How can a small protein grip a surface that mixes greasy side chains, exposed backbone and charges of both signs? This site on a bacterial DUF3601 domain-containing protein spans several strands and loops, and a binder has to cover the nonpolar parts without stranding polar groups.

Target sequence: MAGDDPGRPAGLDDEYRHLRQGSRYRVVRAFVDYDWITHPIGEVWVFEGSHFVPYHDGLSLFVVIDGRSRQVRLQASAAEQAHIIDAFDKYLVPCDGRG

Starting binder, 71 residues: MSEKELREEIEKDLQVYFDKVRKKYGLSKAEQERLFQEALEKILKNGGNPEYFFEKDGLTFFAPVFLPRQN

This is the structural model for those sequences.
Amino acid sequence: MAGDDPGRPAGLDDEYRHLRQGSRYRVVRAFVDYDWITHPIGEVWVFEGSHFVPYHDGLSLFVVIDGRSRQVRLQASAAEQAHIIDAFDKYLVPCDGRG
Amino acid sequence: MSEKELREEIEKDLQVYFDKVRKKYGLSKAEQERLFQEALEKILKNGGNPEYFFEKDGLTFFAPVFLPRQN
């Protein structure tokens, strides 16, 4: 339970909105990220951490998808992904019981 | 984007990250400068991929950047 585990990425925020480091989430509303990658309904994320760059309104979400580490980028601007970020709990829901 | 412009964007993002971690995790100025330059060079080589990391005191640090998309 203590703070940082050895081997986890450091220097990232370990919570973002409803996401918690090490927890699993399922996409329940499809969306397209800043890099034009679609995240379909049913995609499962293990959340590892986030980092925000203010002068680009750039949110980087570090996740594991299908056992591969990924960076999902969302720009927090009205022209980009602000509507996804503002309602993030409508896109990703906790996914507890799995094997 | 020119190579100079790309380098400047990466440097801005890295500064945000290293400012945050320097005080929290005890990086000396010299140590931060060395790791900053190493991260910059690897990101330039790999095109902004966050695969660069370093270890200190049993923790793994990623140097995240948010570059404008290329397409």
């Amino acid at each position: 339970m203590a703070g940082d585990d050895p081997g986890r990425p450091a220097g990232l925020d370990d919570e973002y909105r409803h996401l918690r480091q090490g927890s699993r989430y399922r996409v329940v509303r499809a969306f397209v990220d800043y890099d034009w990658i679609t995240h379909p309904i049913g995609e499962v994320w293990v959340f590892e951490g986030s980092h925000f760059v203010p002068y680009h309104d750039g949110l980087s979400l570090f996740v594991v998808i299908d056992g591969r580490s990924r960076q999902v980028r969302l720009q927090a601007s009205a022209a980009e992904q602000a509507h996804i970020i503002d309602a993030f709990d409508k896109y990703l829901v906790p996914c507890d019981g799995r094997g | 984007m020119s190579e100079k412009e790309l380098r400047e964007e990466i440097e801005k993002d890295l500064q945000v990250y290293f400012d945050k971690v320097r005080k929290k995790y005890g990086l000396s100025k010299a140590e931060q400068e060395r790791l900053f330059q190493e991260a910059l060079e690897k990101i330039l080589k790999n095109g902004g991929n966050p695969e660069y990391f370093f270890e200190k005191d049993g923790l793994t640090f990623f140097a995240p950047v948010f570059l404008p998309r290329q397409n």

Every structure and outcome here comes from modelling, and none has been checked by experiment. Each variant is compared with the template, the best design up to that point.

## Positions 66 and 69

Q: Binder F66 nestles among target residues including Y34, V53, G58 and R73, while binder R69 lies against target Y34 and W36 and pairs with E80. What does F66→W + R69→K do?

A: It is predicted to be damaging, and the model cannot place the binder reliably. The indole may be too bulky, or lysine a poor substitute for the flat guanidinium group. The starting design remains the template.

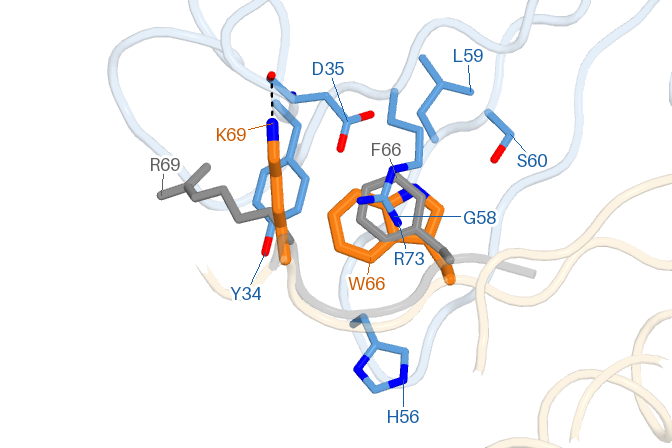
F66→W + R69→K near target Y34, G58 and R73, with old side chains gray, new ones orange and target residues blue. These views use one predicted model apiece and draw its polar contacts as dashes; the text follows the consensus of the predictions, so the two can differ.

## Positions 53, 62 and 63

Q: Binder F62 rests on target P9, while binder F53 and A63 make no lasting contact. How does F53→R + F62→W + A63→P fare?

A: It is predicted to be harmless, with no real gain, and is not kept. W62 extends to target F62, S69, R70 and Q71, and R53 grazes target S69. Losses elsewhere, including binder L67's backbone hydrogen bond to target R73, may offset this.

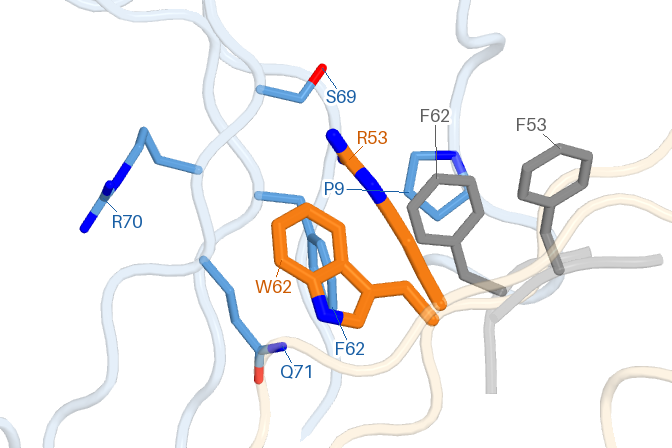
F62→W + F53→R beside target P9, F62 and S69.

## Positions 25, 34, 53 and 62

Q: Binder Y25 leans on target A10 and binder F62 on target P9; binder R34 and F53 have no steady partners. What about Y25→E + R34→E + F53→R + F62→W?

A: This variant is predicted to stabilize the complex and becomes the template. E25 forms a salt bridge with target R8, W62 covers target L12, F62 and S69, and binder K24 gains a hydrogen bond to the target L12 backbone. The new charge pair and broader ring may contribute, but no mutation is isolated.

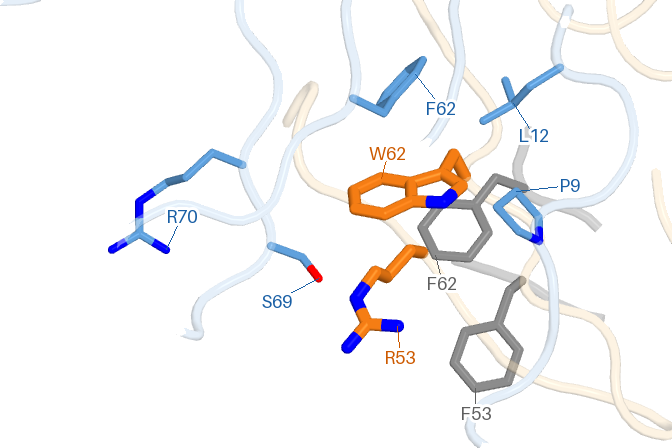
F62→W + F53→R with target P9, L12, F62 and S69.

## Positions 12 and 63

Q: Binder K12 lies along target Y55 and hydrogen-bonds to it through the backbone; binder A63 has no steady contact. What follows from K12→R + A63→P?

A: The pair is predicted to be tolerated, and the template stays. R12 still covers Y55, plausibly because both side chains offer a long aliphatic stem. Binder E25 loses its salt bridge to target R8, while binder E51 gains one to target R73.

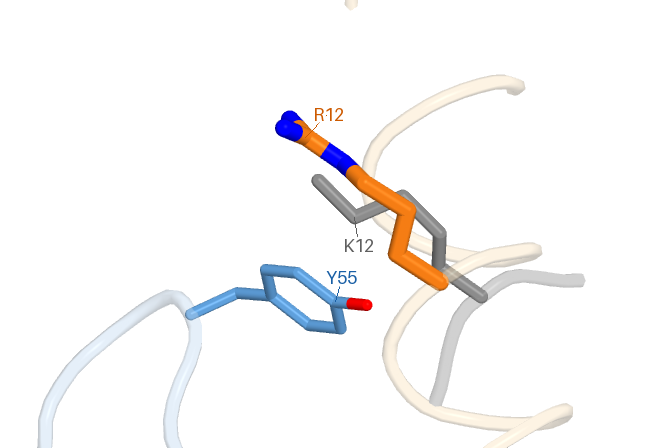
K12→R next to target Y55.

## Positions 66 and 67

Q: Binder F66 fills the hollow by target Y34 and G58, and the binder L67 backbone bonds to target R73. What is the effect of F66→R + L67→I?

A: The prediction is harmful, so neither is kept. I67 preserves the backbone bond. R66 hydrogen-bonds to the backbone of target L59 and L74, but gives up much of the ring's packing and sits near the positive R73, which probably costs more than it gains.

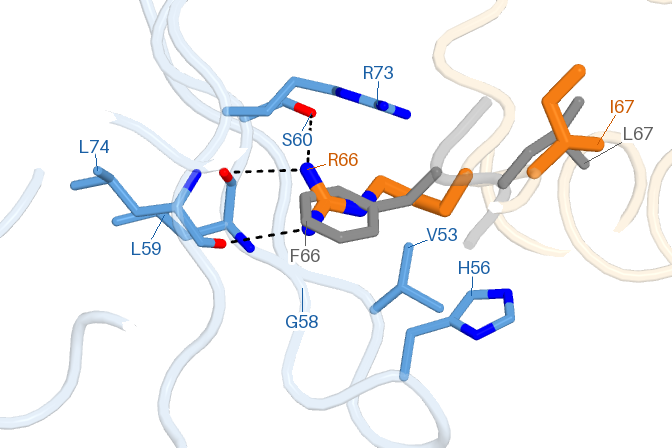
F66→R + L67→I among target H56, L59, R73 and L74.

## Positions 17, 53, 66 and 67

Q: Binder Y17 bonds to the target A10 backbone and covers G11 and H51. Binder R53 grazes target S69, binder F66 occupies its hollow, and binder L67 holds target R73. What comes of Y17→H + R53→W + F66→H + L67→V?

A: It is predicted to be severely damaging, leaving no dependable binding arrangement, and is dropped. Replacing two well-packed rings with smaller, more polar histidines is a plausible cause, though the other mutations may share the blame.

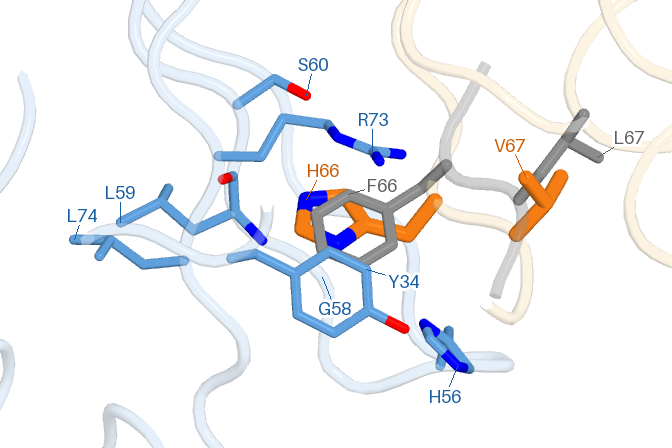
F66→H + L67→V near target Y34, G58 and R73.

## Positions 9 and 13

Q: Binder E9 hydrogen-bonds to target H56, and binder D13 to target Y55. How does E9→L + D13→Q compare?

A: It is predicted to destabilize the complex and is set aside. L9 only brushes H56, Q13 shifts to target V53, and binder V16 loses Y55. A looser hold by the first helix on this target loop may be responsible.

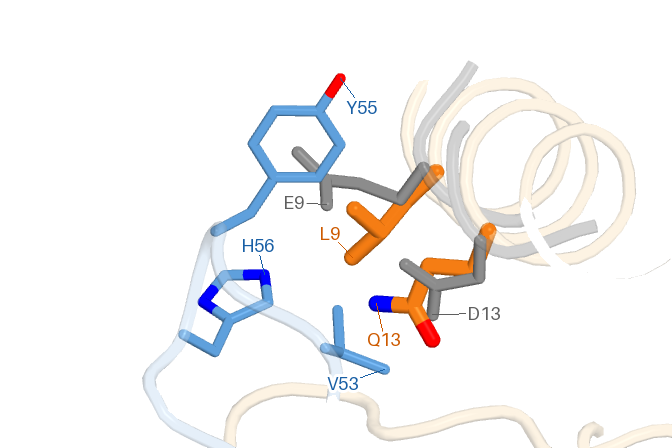
D13→Q + E9→L facing target V53, Y55 and H56.

## Positions 59 and 61

Q: Binder L59 and F61, in the second strand, both press on target A10, and L59 also meets target R8. What does L59→V + F61→L bring?

A: The change is predicted to be harmful, and the template stands. Both new side chains hardly reach A10, and binder V21 loses it too. An alanine offers only a methyl group, so the binder probably has to supply the bulk.

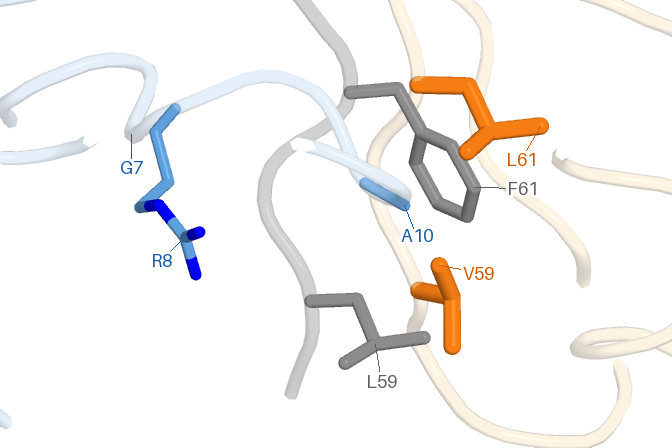
L59→V + F61→L around target G7, R8 and A10.

## Positions 25, 58, 61 and 69

Q: Binder E25 and the binder G58 backbone both engage target R8. Binder F61 covers target A10, and binder R69 holds target Y34, W36 and E80. What happens with E25→I + G58→S + F61→Y + R69→K?

A: Strong destabilization is predicted, with no trustworthy placement, and the variant is discarded. Two salt bridges are put at risk, and serine may not suit the glycine's backbone shape. The individual effects cannot be separated.

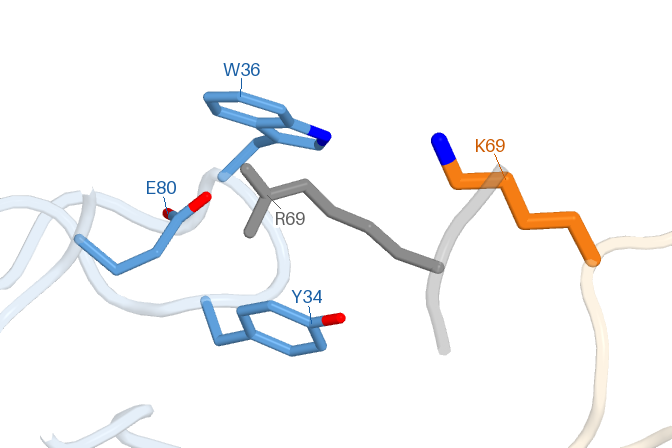
R69→K by target Y34, W36 and E80, with the variant laid onto the earlier design's pose.

## Positions 24, 50 and 69

Q: Binder K24 bonds to the target L12 backbone, the binder P50 backbone to target Q71, and binder R69 pairs with target E80. Where does K24→Q + P50→M + R69→K lead?

A: It is predicted to be damaging and goes no further. Q24 bonds to the target G11 backbone instead, and M50 skims Q71. K69 keeps target Y34 and W36 but trades E80 for D35 and approaches the like-charged R73, suggesting that arginine fits better.

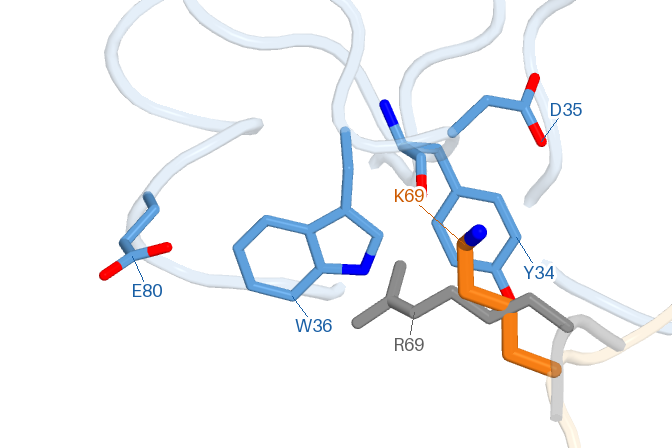
R69→K among target Y34, D35, W36 and E80.

## Positions 12, 17, 21 and 24

Q: Along the binder's first helix, K12 meets target Y55, Y17 and V21 cover target A10, and K24 bonds to target L12. What results from K12→I + Y17→Q + V21→A + K24→R?

A: The set is predicted to be very harmful and is rejected. The model finds no convincing complex, perhaps because Q17 and A21 together remove much of the nonpolar cover over A10.

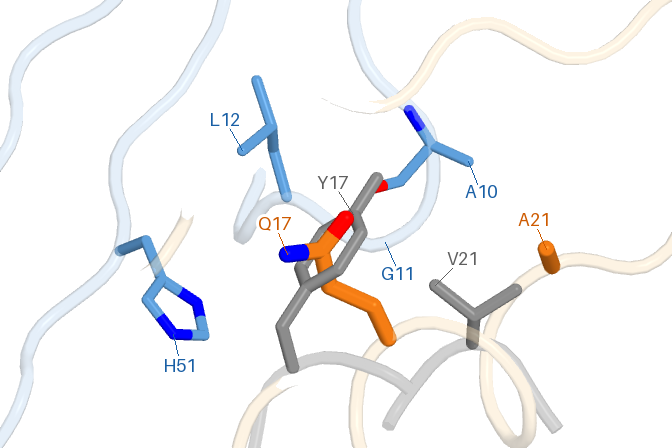
Y17→Q + V21→A opposite target A10, G11 and H51.

## Positions 21, 50, 67 and 68

Q: Binder V21 touches target A10 and binder P68 target H56, while the binder backbone at P50 and L67 bonds to target Q71 and R73, respectively. How does V21→Y + P50→D + L67→W + P68→L turn out?

A: It is predicted to destabilize the complex greatly, leaving the binder's position uncertain, and is not adopted. Two added rings could cause crowding, and removing two prolines could loosen the loops.

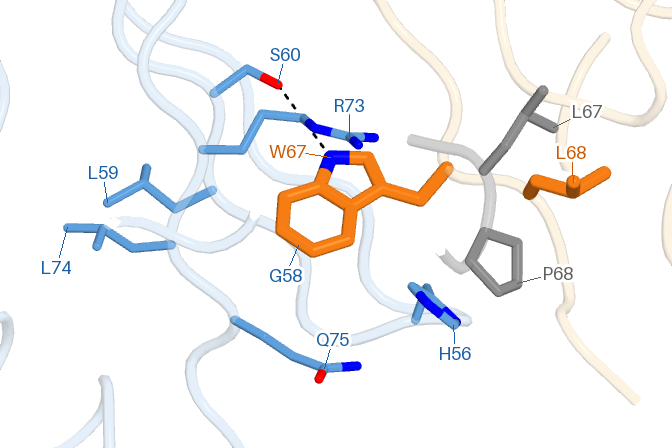
L67→W + P68→L near target H56, R73 and Q75.

## Positions 17, 66 and 69

Q: Binder Y17 sits on target A10, G11 and H51, binder F66 in its hollow, and binder R69 by target Y34 and E80. What does Y17→R + F66→W + R69→M yield?

A: Heavy damage is predicted, no reliable arrangement emerges, and the template is unchanged. Methionine cannot form the E80 salt bridge, and the other mutations reshape two broad contacts, so any of them could matter.

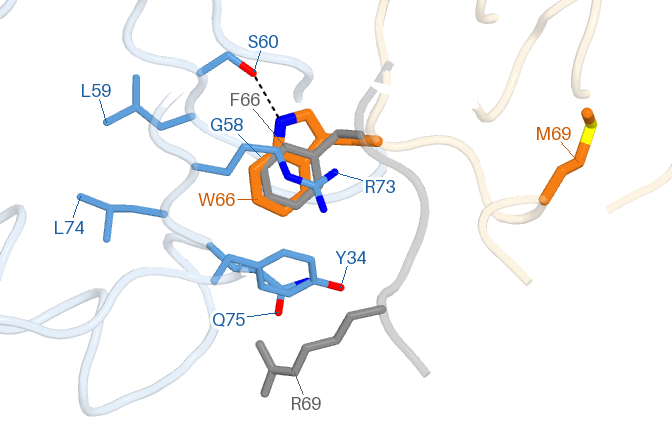
F66→W + R69→M beside target Y34, G58 and R73.

## Positions 17 and 67

Q: Binder Y17 both packs against and hydrogen-bonds to target A10, and the binder L67 backbone bonds to target R73. What about Y17→L + L67→T?

A: This pair is predicted to be harmful and is left behind. L17 retains target G11 and H51 but loses A10, having neither tyrosine's reach nor its hydroxyl. T67 keeps its bond, yet nearby binder P64 loses target H51 and F62, so either mutation may contribute.

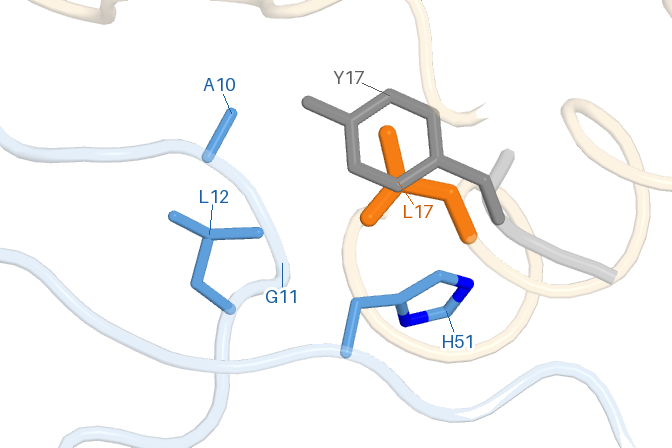
Y17→L against target A10, G11 and H51.

## Positions 9, 12 and 52

Q: Binder E9 bonds to target H56, binder K12 lies on target Y55, and binder Y52 has no steady contact. What is the outcome of E9→L + K12→R + Y52→V?

A: It is predicted to be advantageous, and all three mutations enter the template. L9 just brushes H56, R12 stays on Y55, and binder P50 loses its bond to target Q71, so the contacts do not explain the gain. E9's hydrogen bond appears dispensable, which hints that D13→Q caused the earlier setback.

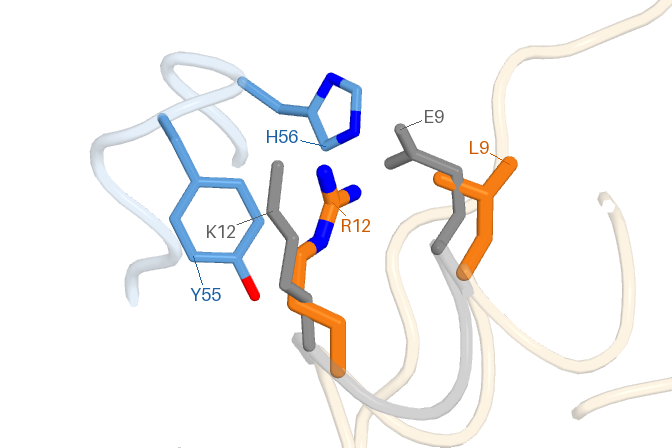
K12→R + E9→L alongside target Y55 and H56.

## Positions 30 and 63

Q: Neither binder A30, in the second helix, nor binder A63, in a loop, steadily touches the target. What does A30→E + A63→P do?

A: The pair is predicted to be helpful and is carried forward. Neither new residue gains a contact. Proline might stiffen the loop, but earlier variants containing it only matched their templates, so the cause is unclear.

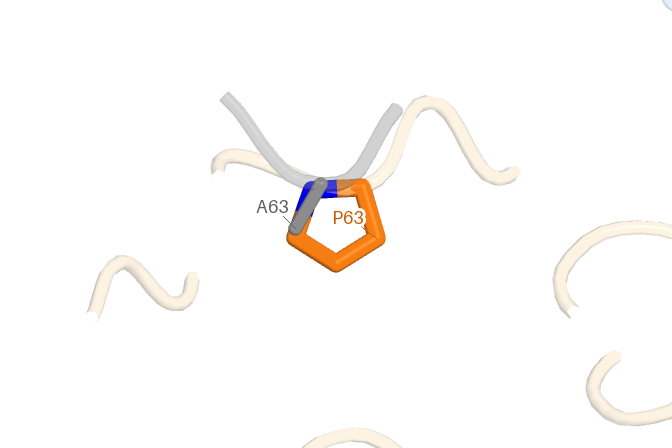
A63→P, with no target residue close enough to draw.

## Positions 51 and 60

Q: Binder E51 pairs with target R73. Binder T60 bonds to the backbone of target P6 and A10 and touches P9. How does E51→N + T60→M fare?

A: It is predicted to stabilize the complex and becomes the template. N51 has no steady partner, while M60 keeps the backbone bond to A10 and lies across target P6 and P9. Nonpolar contact with these prolines may outweigh the lost polar interactions, although neither mutation is tested alone.

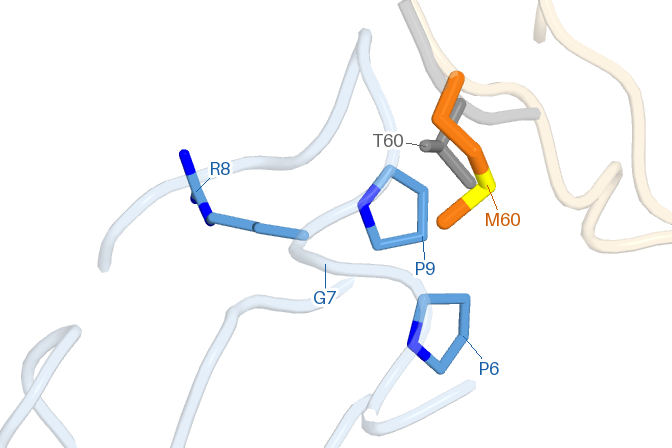
T60→M beside target P6, G7, R8 and P9.

## What the target wants

The best design overall: MSEKELRELIERDLQVYFDKVRKKEGLSKEEQEELFQEALEKILKNGGNPNVRFEKDGLMFWPPVFLPRQN

It carries E9→L + K12→R + Y25→E + A30→E + R34→E + E51→N + Y52→V + F53→R + T60→M + F62→W + A63→P. It is predicted to be far better than the start, with a confidently modelled interface.

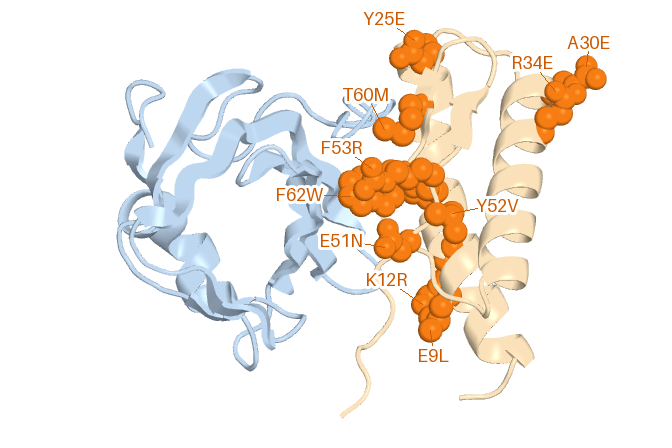
The whole final complex, with the target pale blue, the binder pale orange and side chains that differ from the start as orange spheres.

The predictions favor generous cover of the target loop from P6 to L12: binder Y17 with its hydrogen bond to A10, a large nonpolar residue such as F61, and M60 and W62 over the target's prolines. On the binder's first helix, R12, D13 and V16 suit the target stretch from V53 to Y55, while K20 and K24 reach target D13 and the L12 backbone.

In the binder's tail, they favor P64 against target H51 and F62, phenylalanine at 66, a backbone bond from 67 to target R73, and arginine at 69 for target Y34, W36 and E80.

They argue against shrinking the side chains around target A10, placing positive charge at binder 66, or replacing binder Y17, F66 or R69. Every variant altering one of those three loses ground, though always with other mutations present.